Biochemist: The target is ribonuclease 3 from Cyanophyceae.

Target sequence: MVELIPPRRRALEHLLARLGFRDPALLEQLRWDLLDQALIHPSLDGRRNNDRLELLGDSVLRILVTEFLFQSYPHLSVGELTAIRSDLTSDAYLAELADLHGLDRYLEVGSSSQNDLAGRGRRLADAFEALLGAFYLSWGIYTLPRLHPWLDPYLHRRVEQWFQDPTRRNPKAALQELTQRLWGSLPEYRLVAAQEHPPHFTMEVWGQGRCWGRGEGRSKKAAEMAAAAQAYEHLQSEKT

Starting minibinder: SDYSPEDKREIIGELAEIIREKAAKGDALEDLKILVYFLAYQGFGIPEEEVRRKLAEAKSAEDLVEYLMEVLKQLMAA

Predicted starting complex, target first:
């Protein structure tokens, strides 16, 4: 077990306080050396870093999210649950959560990575998962019920946002309603590329003499939906 | 938890700094409220009803920072 220097131990204790963990019994069970390790990027230390904890934490996250959806949204279709679970476990969402919690203040990175802005989101997402792995190695089977009270409020807000976004459910219908309001006309979908082996389609969506969106997919329908989602965002940003 | 006065100042000060930074970046007020909720109620043991009422009244990140300073003052007086 690696013993932490006092400033580092104190910083991690402050992080746990911000997450709302004040129960002395829970804190006594923590492997503080593992919490520290979860916040060490491989660029700093190739032998002691968060890589293996991230692998474990990915599994912990997936169980947490699946339990959350199963318990909180029992009437959703398997298709909806699959799409939402994919979003809740995505690197993009995990980076948002990690950033919200200020994990970058605790994440130790090597000098080669310190100014790499393109990799910041991935490093934060990896660190978030690694922390879940460290909690699991500390609390074992009790990790899930202890993390749900903290994590679930954020998951609820993300699910609510998912359902409030009309393009995630039916982007073609959303676009049609928007173009009818703005132009009094329907969007026009144009096939611009097709390949059958393997299947790959590129669609553009047009209106008012202009291309508003382009999408790709394994079917014409999938490509149309992607193009419609892009066009909806473009029309919303250019509305005057 | 029984934090030293210096720890209380540092923990609350750090959250206040995070709130200002995330608000300037455009993070939603409701997400920032969740951060405050966990620190005030579960981290420091401020009564949940009081925390929920204060968060319902907050209309800006500045209101959240002001509440955090009130929490610090309350903790130092105890």

All structures and binding outcomes here are computed predictions, not laboratory measurements.

How does the binder fare with glutamine in place of Asp7 and leucine in place of Ile11?

Structural biologist: It scores far below the starting design, our baseline. In helix 1, Asp7 forms a salt bridge with target Arg10 and a hydrogen bond with target His14, while Ile11 rests against target His14 and Ala17. The mutant cannot be placed reliably, and neither change can be blamed alone.

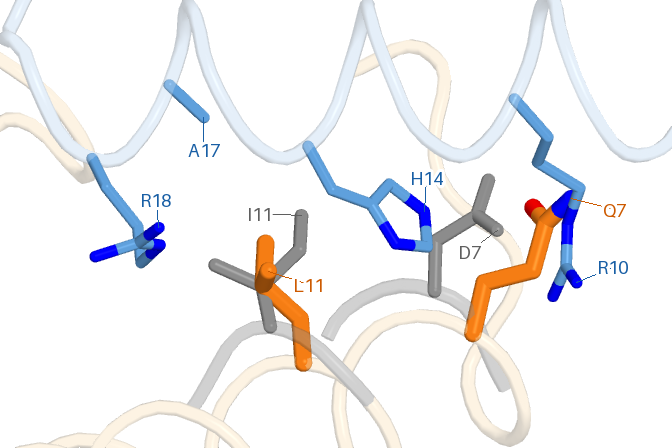
Glutamine in place of Asp7 and leucine in place of Ile11, overlaid on the baseline pose near target Arg10, His14 and Ala17, with old side chains gray, new ones orange and target residues blue. Each close-up shows one of several predicted models, with close polar atoms joined by dashes; the description keeps to bonds found in a majority of the models.

Biochemist: What about tyrosine in place of Phe38, in helix 2?

Structural biologist: That is expected to reduce affinity. Phenylalanine lies against target Pro149, Trp150 and Pro153. Tyrosine hydrogen-bonds to the target backbone at Pro149 and Trp150 and touches Trp150 and Tyr154, while binder Ile34 loses contact with target Arg157. Those bonds may not repay the cost of burying a hydroxyl in a largely nonpolar patch.

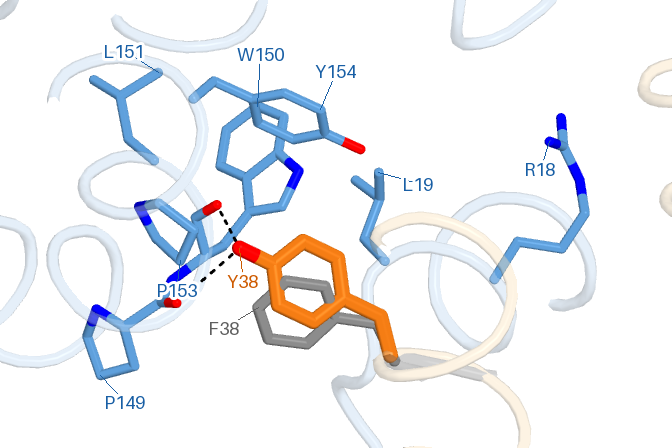
Tyrosine in place of Phe38, beside target Pro149, Trp150 and Tyr154.

Biochemist: And leucine in place of Asp7, with histidine in place of Glu10?

Structural biologist: The pair is expected to hurt badly. Both original acids form salt bridges with target Arg10 and also contact target His14. No dependable pose emerges without them, plausibly because that arginine needs a negative partner.

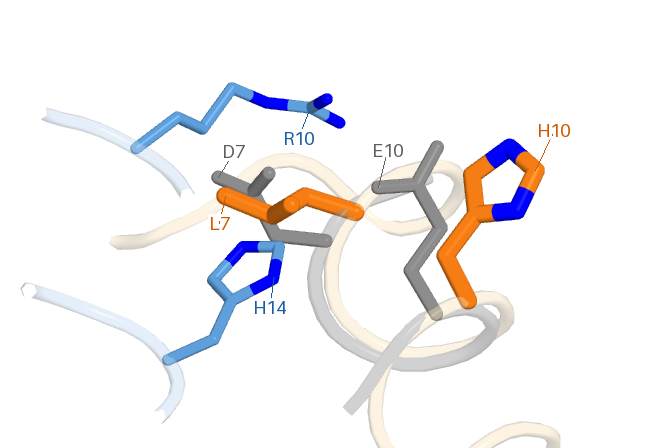
Leucine in place of Asp7 and histidine in place of Glu10, overlaid on the baseline pose near target Arg10 and His14.

Biochemist: Suppose we put tryptophan in place of both Tyr3 and Glu14?

Structural biologist: This mutant scores far below the baseline. Tyr3, in the opening loop, touches target Ala17, and Glu14 engages target Arg18, Arg105 and Tyr106. Added bulk or the lost charge could be responsible, but the mutant's placement is too uncertain to tell.

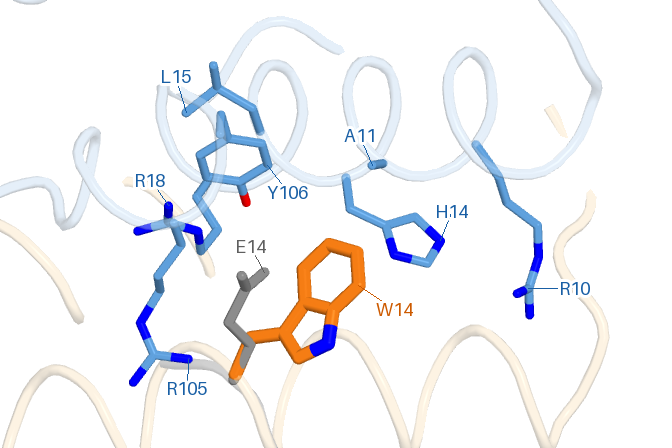
Tryptophan in place of Glu14, overlaid on the baseline pose near target Arg18, Arg105 and Tyr106.

Biochemist: What does isoleucine in place of Phe38 do?

Structural biologist: It is expected to enhance affinity greatly, and becomes the baseline. Isoleucine keeps the contact with target Trp150 and trades the two prolines for target Leu19 and Tyr154. Binder Gln42 now touches target Pro149 and hydrogen-bonds to its backbone. A compact, branched hydrocarbon seems to fit this patch better than either aromatic ring.

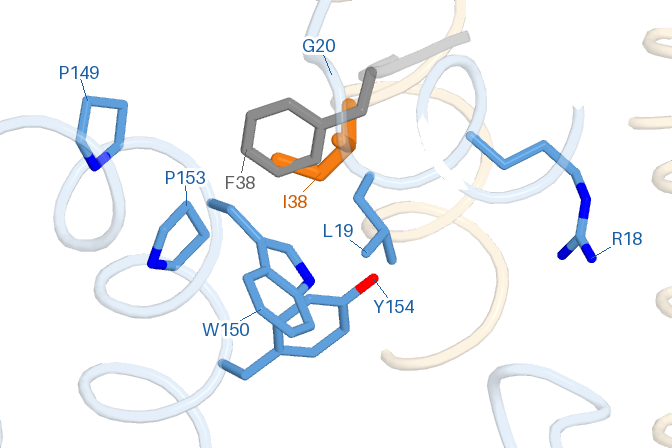
Isoleucine in place of Phe38, beside target Leu19, Trp150 and Tyr154.

Biochemist: How about phenylalanine in place of Ile11?

Structural biologist: That scores far below the new baseline. Isoleucine sits against target His14 and Ala17, whereas the mutant finds no convincing binding position. The space between the helices is probably too tight for a ring.

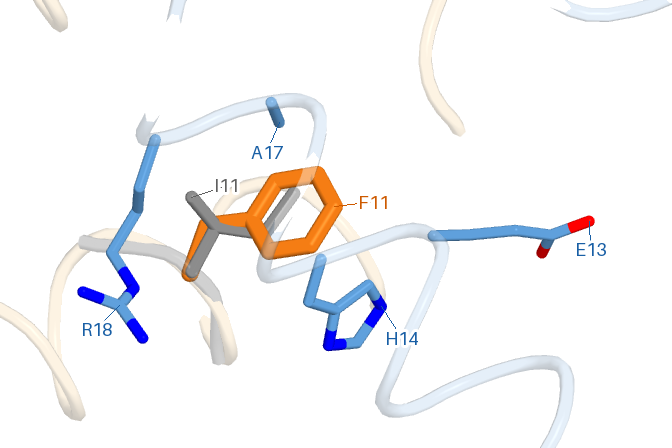
Phenylalanine in place of Ile11, overlaid on the baseline pose near target His14 and Ala17.

Biochemist: And asparagine in place of Ile34, plus glutamate in place of Ile38?

Structural biologist: Together they are expected to reduce affinity sharply. Ile34 covers target Pro153, Tyr154 and Arg157, next to the patch held by Ile38. The mutant has no trustworthy pose, which suggests that this surface offers polar side chains little in return for shedding water.

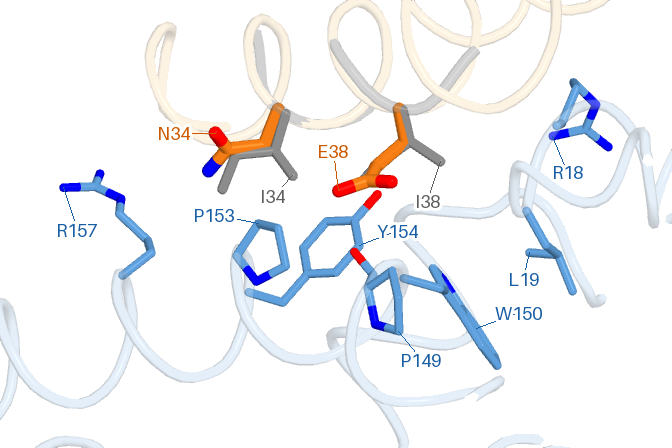
Asparagine in place of Ile34 and glutamate in place of Ile38, overlaid on the baseline pose near target Trp150, Pro153 and Tyr154.

Biochemist: What happens with aspartate in place of Glu14?

Structural biologist: It scores above the baseline and is carried forward. In the baseline, glutamate forms salt bridges with target Arg18 and Arg105 and a hydrogen bond with target Tyr106. The shorter aspartate keeps only the bridge to Arg18, so the contacts don't explain the gain.

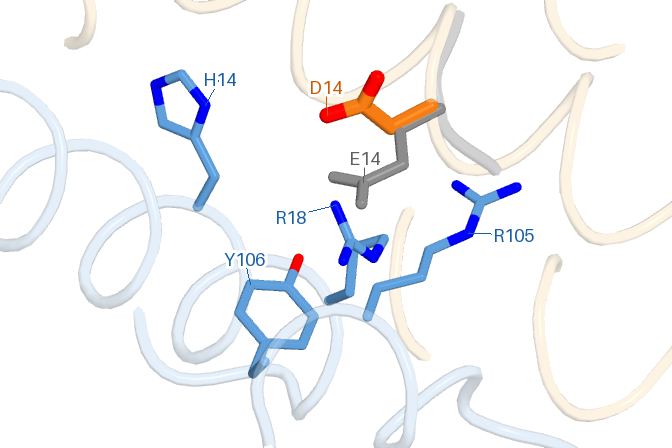
Aspartate in place of Glu14, near target Arg18, Arg105 and Tyr106.

Biochemist: And phenylalanine in place of Asp27, in the loop after helix 1?

Structural biologist: It scores level with the baseline, so Asp27 stays. The aspartate sits near the like charge of target Asp99, while phenylalanine leans on target Asp99 and Leu100. Binder Lys22 gains a salt bridge with target Asp104, but binder Gln42 loses a backbone hydrogen bond to target Arg22. These effects may cancel.

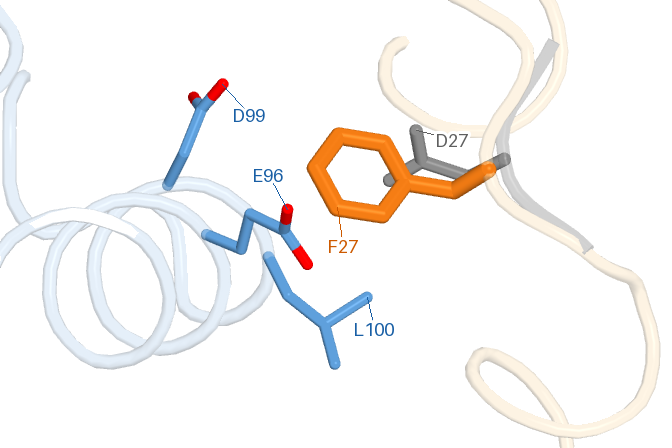
Phenylalanine in place of Asp27, beside target Asp99 and Leu100.

Biochemist: What of serine in place of Asp27, with arginine in place of Leu35?

Structural biologist: That is expected neither to help nor to hurt, and isn't kept. Serine only grazes target Leu100. In helix 2, arginine preserves leucine's contacts with target Leu100 and His101 and adds a hydrogen bond to the Leu100 backbone. However, it approaches the positive target Arg18, perhaps offsetting any benefit.

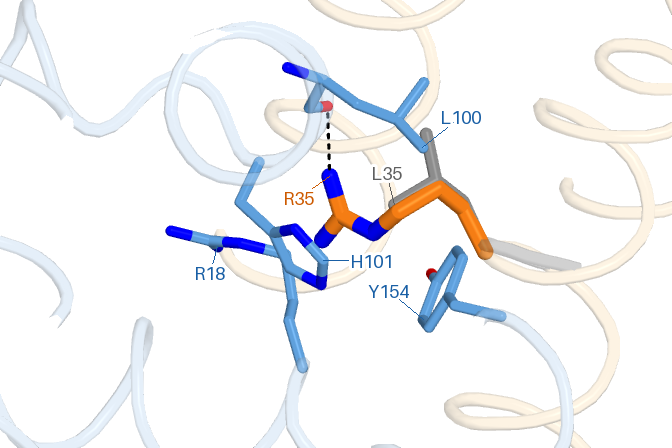
Arginine in place of Leu35, near target Arg18, Leu100 and His101.

Biochemist: Consider lysine in place of Asp7 and tryptophan in place of Lys22.

Structural biologist: That mutant scores far below the baseline. Asp7 hydrogen-bonds to target His14, and Lys22, late in helix 1, pairs with target Asp99 and lies against target Leu100. No reliable complex is predicted, possibly because both ends of the helix lose polar anchors at once.

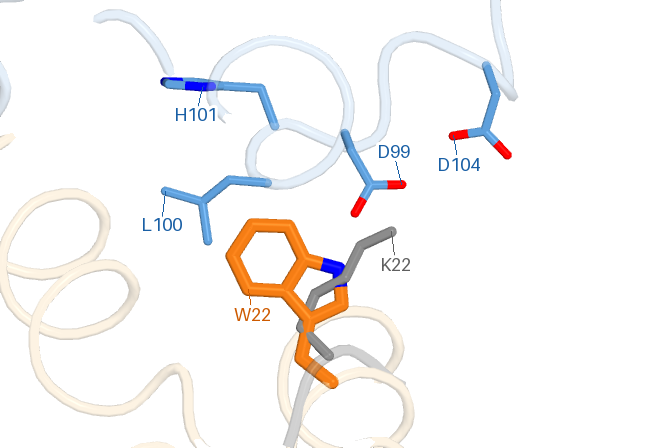
Tryptophan in place of Lys22, overlaid on the baseline pose near target Asp99 and Leu100.

Biochemist: How about glutamate in place of Ala28 and lysine in place of Arg52?

Structural biologist: Predicted affinity is essentially unchanged, and the baseline stands. Loop residue Ala28 only brushes target Arg157, while glutamate forms a salt bridge with it. That may add little because binder Asp31 already pairs with this arginine. Binder position 52, in helix 3, makes no consistent target contact either way.

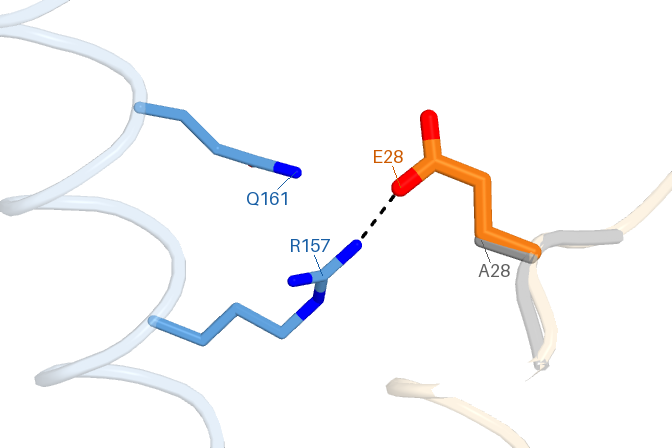
Glutamate in place of Ala28, near target Arg157 and Gln161.

Biochemist: And methionine in place of Leu35, with phenylalanine in place of Gln42?

Structural biologist: These are expected to hurt severely, leaving the binder's position unresolved. Leu35 nestles against target Leu100 and His101, while Gln42 touches target Gly20 and hydrogen-bonds with target Arg22 and Pro149. A phenyl ring cannot replace an amide's hydrogen bonding, though methionine may share the blame.

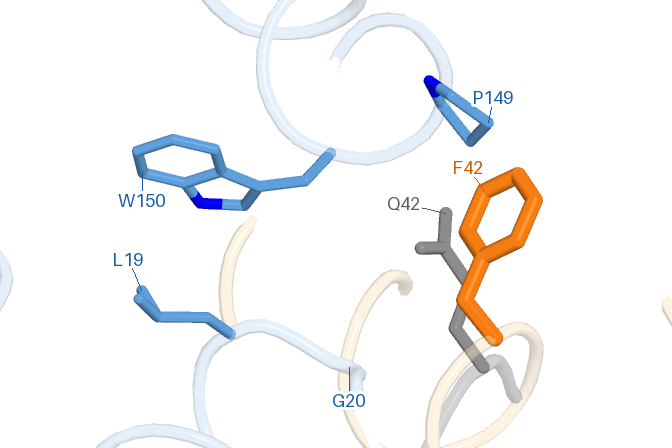
Phenylalanine in place of Gln42, near target Gly20 and Pro149.

Biochemist: What does arginine in place of Lys25 do?

Structural biologist: It scores about the same as the baseline and isn't adopted. Either side chain reaches from helix 1 to form a salt bridge with target Asp99, although arginine also comes near the like charge of target Arg120.

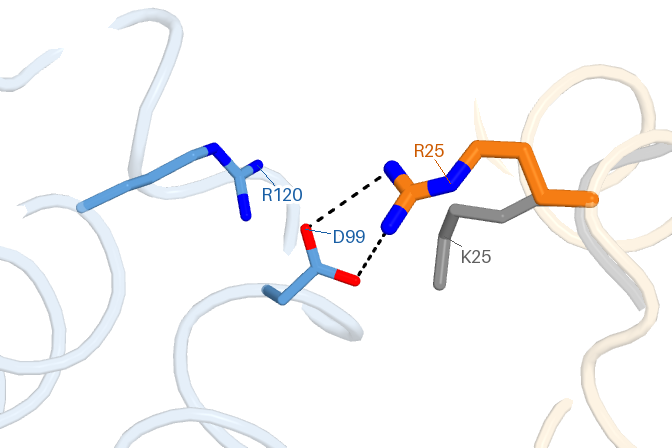
Arginine in place of Lys25, near target Asp99 and Arg120.

Biochemist: And serine in place of Asp27 by itself?

Structural biologist: No real change in affinity is expected, so the baseline holds. Serine removes the like charge near target Asp99, but binder Lys25 loses its salt bridge to that residue, among other small rearrangements. Since serine scores similarly with or without binder Arg35, that arginine appears tolerated.

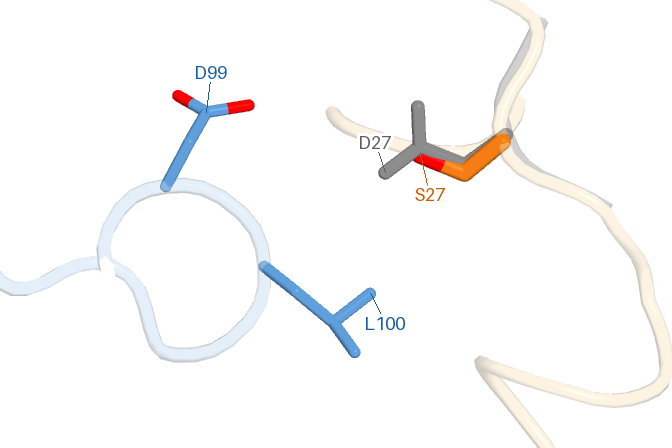
Serine in place of Asp27, beside target Asp99 and Leu100.

Biochemist: What about threonine in place of Asp14 and isoleucine in place of Lys25?

Structural biologist: The combination scores far below the baseline. The salt bridges to target Arg18 and Asp99 vanish, neither new residue keeps a steady hold on the target, and the binder shifts position. Those charge pairs may help align helix 1, but their contributions can't be separated here.

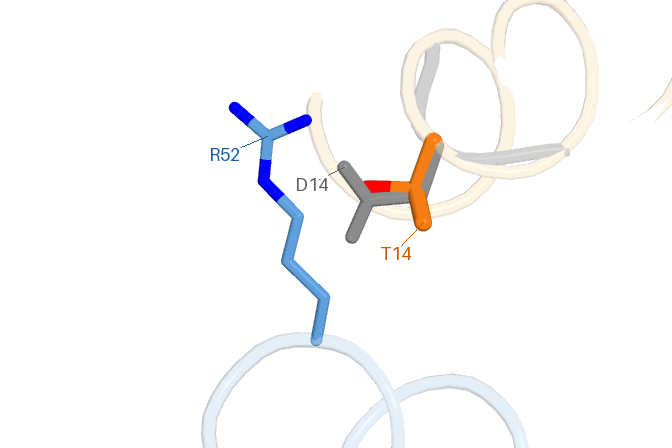
Threonine in place of Asp14, with the baseline binder overlaid on the mutant's pose near target Arg52.

Biochemist: Suppose we have lysine in place of Ile11 and arginine in place of Lys25?

Structural biologist: That is expected to reduce affinity greatly, with no credible pose. Arg25 alone is neutral and keeps the bridge to target Asp99, so Lys11 is the likely cause. It would put a long, charged side chain where isoleucine fits against target His14 and Ala17.

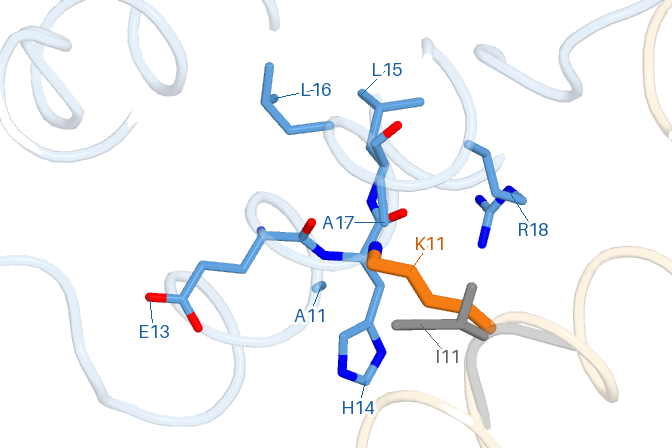
Lysine in place of Ile11, overlaid on the baseline pose near target His14, Ala17 and Arg18.

Biochemist: And glutamate in place of Leu15, with phenylalanine in place of Asp27?

Structural biologist: This pair is expected to help, and both changes are kept. In helix 1, Leu15 rests against target Arg18; glutamate forms a salt bridge with it, taking over from binder Asp14. Phe27 again lies on target Asp99 and Leu100. Because Phe27 alone is neutral, the gain probably comes from Glu15, by itself or in concert with the ring.

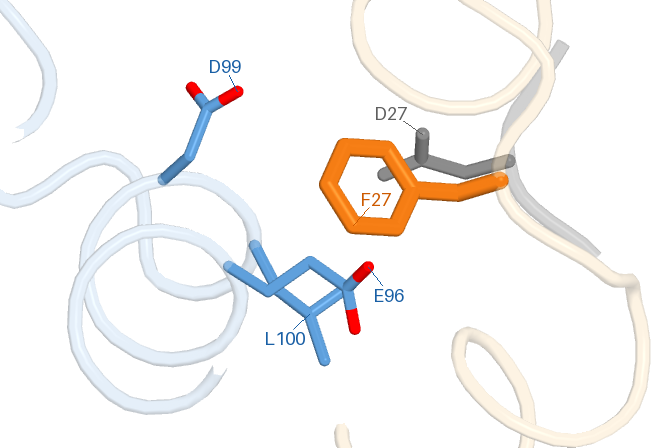
Phenylalanine in place of Asp27, near target Glu96, Asp99 and Leu100.

Biochemist: Which design is best overall?

Structural biologist: That one, which scores far above the start. It carries aspartate in place of Glu14, glutamate in place of Leu15, phenylalanine in place of Asp27 and isoleucine in place of Phe38.

Its sequence: SDYSPEDKREIIGDEAEIIREKAAKGFALEDLKILVYILAYQGFGIPEEEVRRKLAEAKSAEDLVEYLMEVLKQLMAA

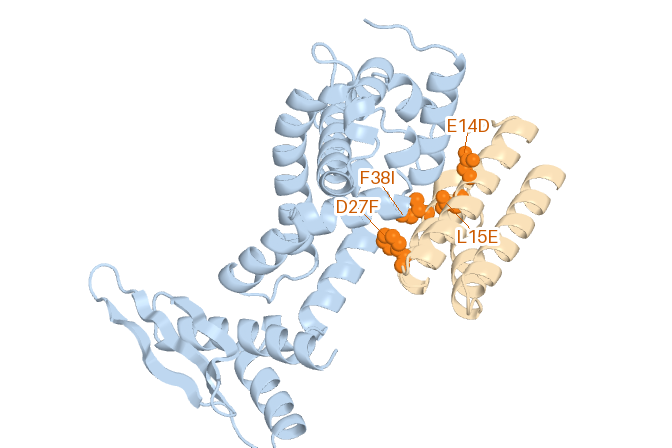
The whole final complex, with the target pale blue, the binder pale orange and side chains that differ from the start as orange spheres.

Biochemist: So what does this target want from a binder?

Structural biologist: The predictions favor compact hydrophobic side chains bordered by matched charges. The clearest preference is for isoleucine at binder position 38, against target Leu19, Trp150 and Tyr154, and at binder position 11, against target His14 and Ala17. Binder Ile34 and Leu35 extend the nonpolar surface, and binder Gln42 adds hydrogen bonds at its edge.

Around these, the favored design sets acids at binder positions 7 and 10 against target Arg10, and at 15 against target Arg18, with a short aspartate at 14. Positive side chains at binder positions 22 and 25 meet target Asp99. Much of that evidence comes from paired changes, so individual contributions are less certain. Binder loop positions 27 and 28 look permissive.

The predictions argue against aromatic rings at binder positions 11 and 38, lysine at 11, making 34 and 38 polar together, and stripping several charged anchors from helix 1. Nor does an extra hydrogen bond or salt bridge guarantee better predicted binding.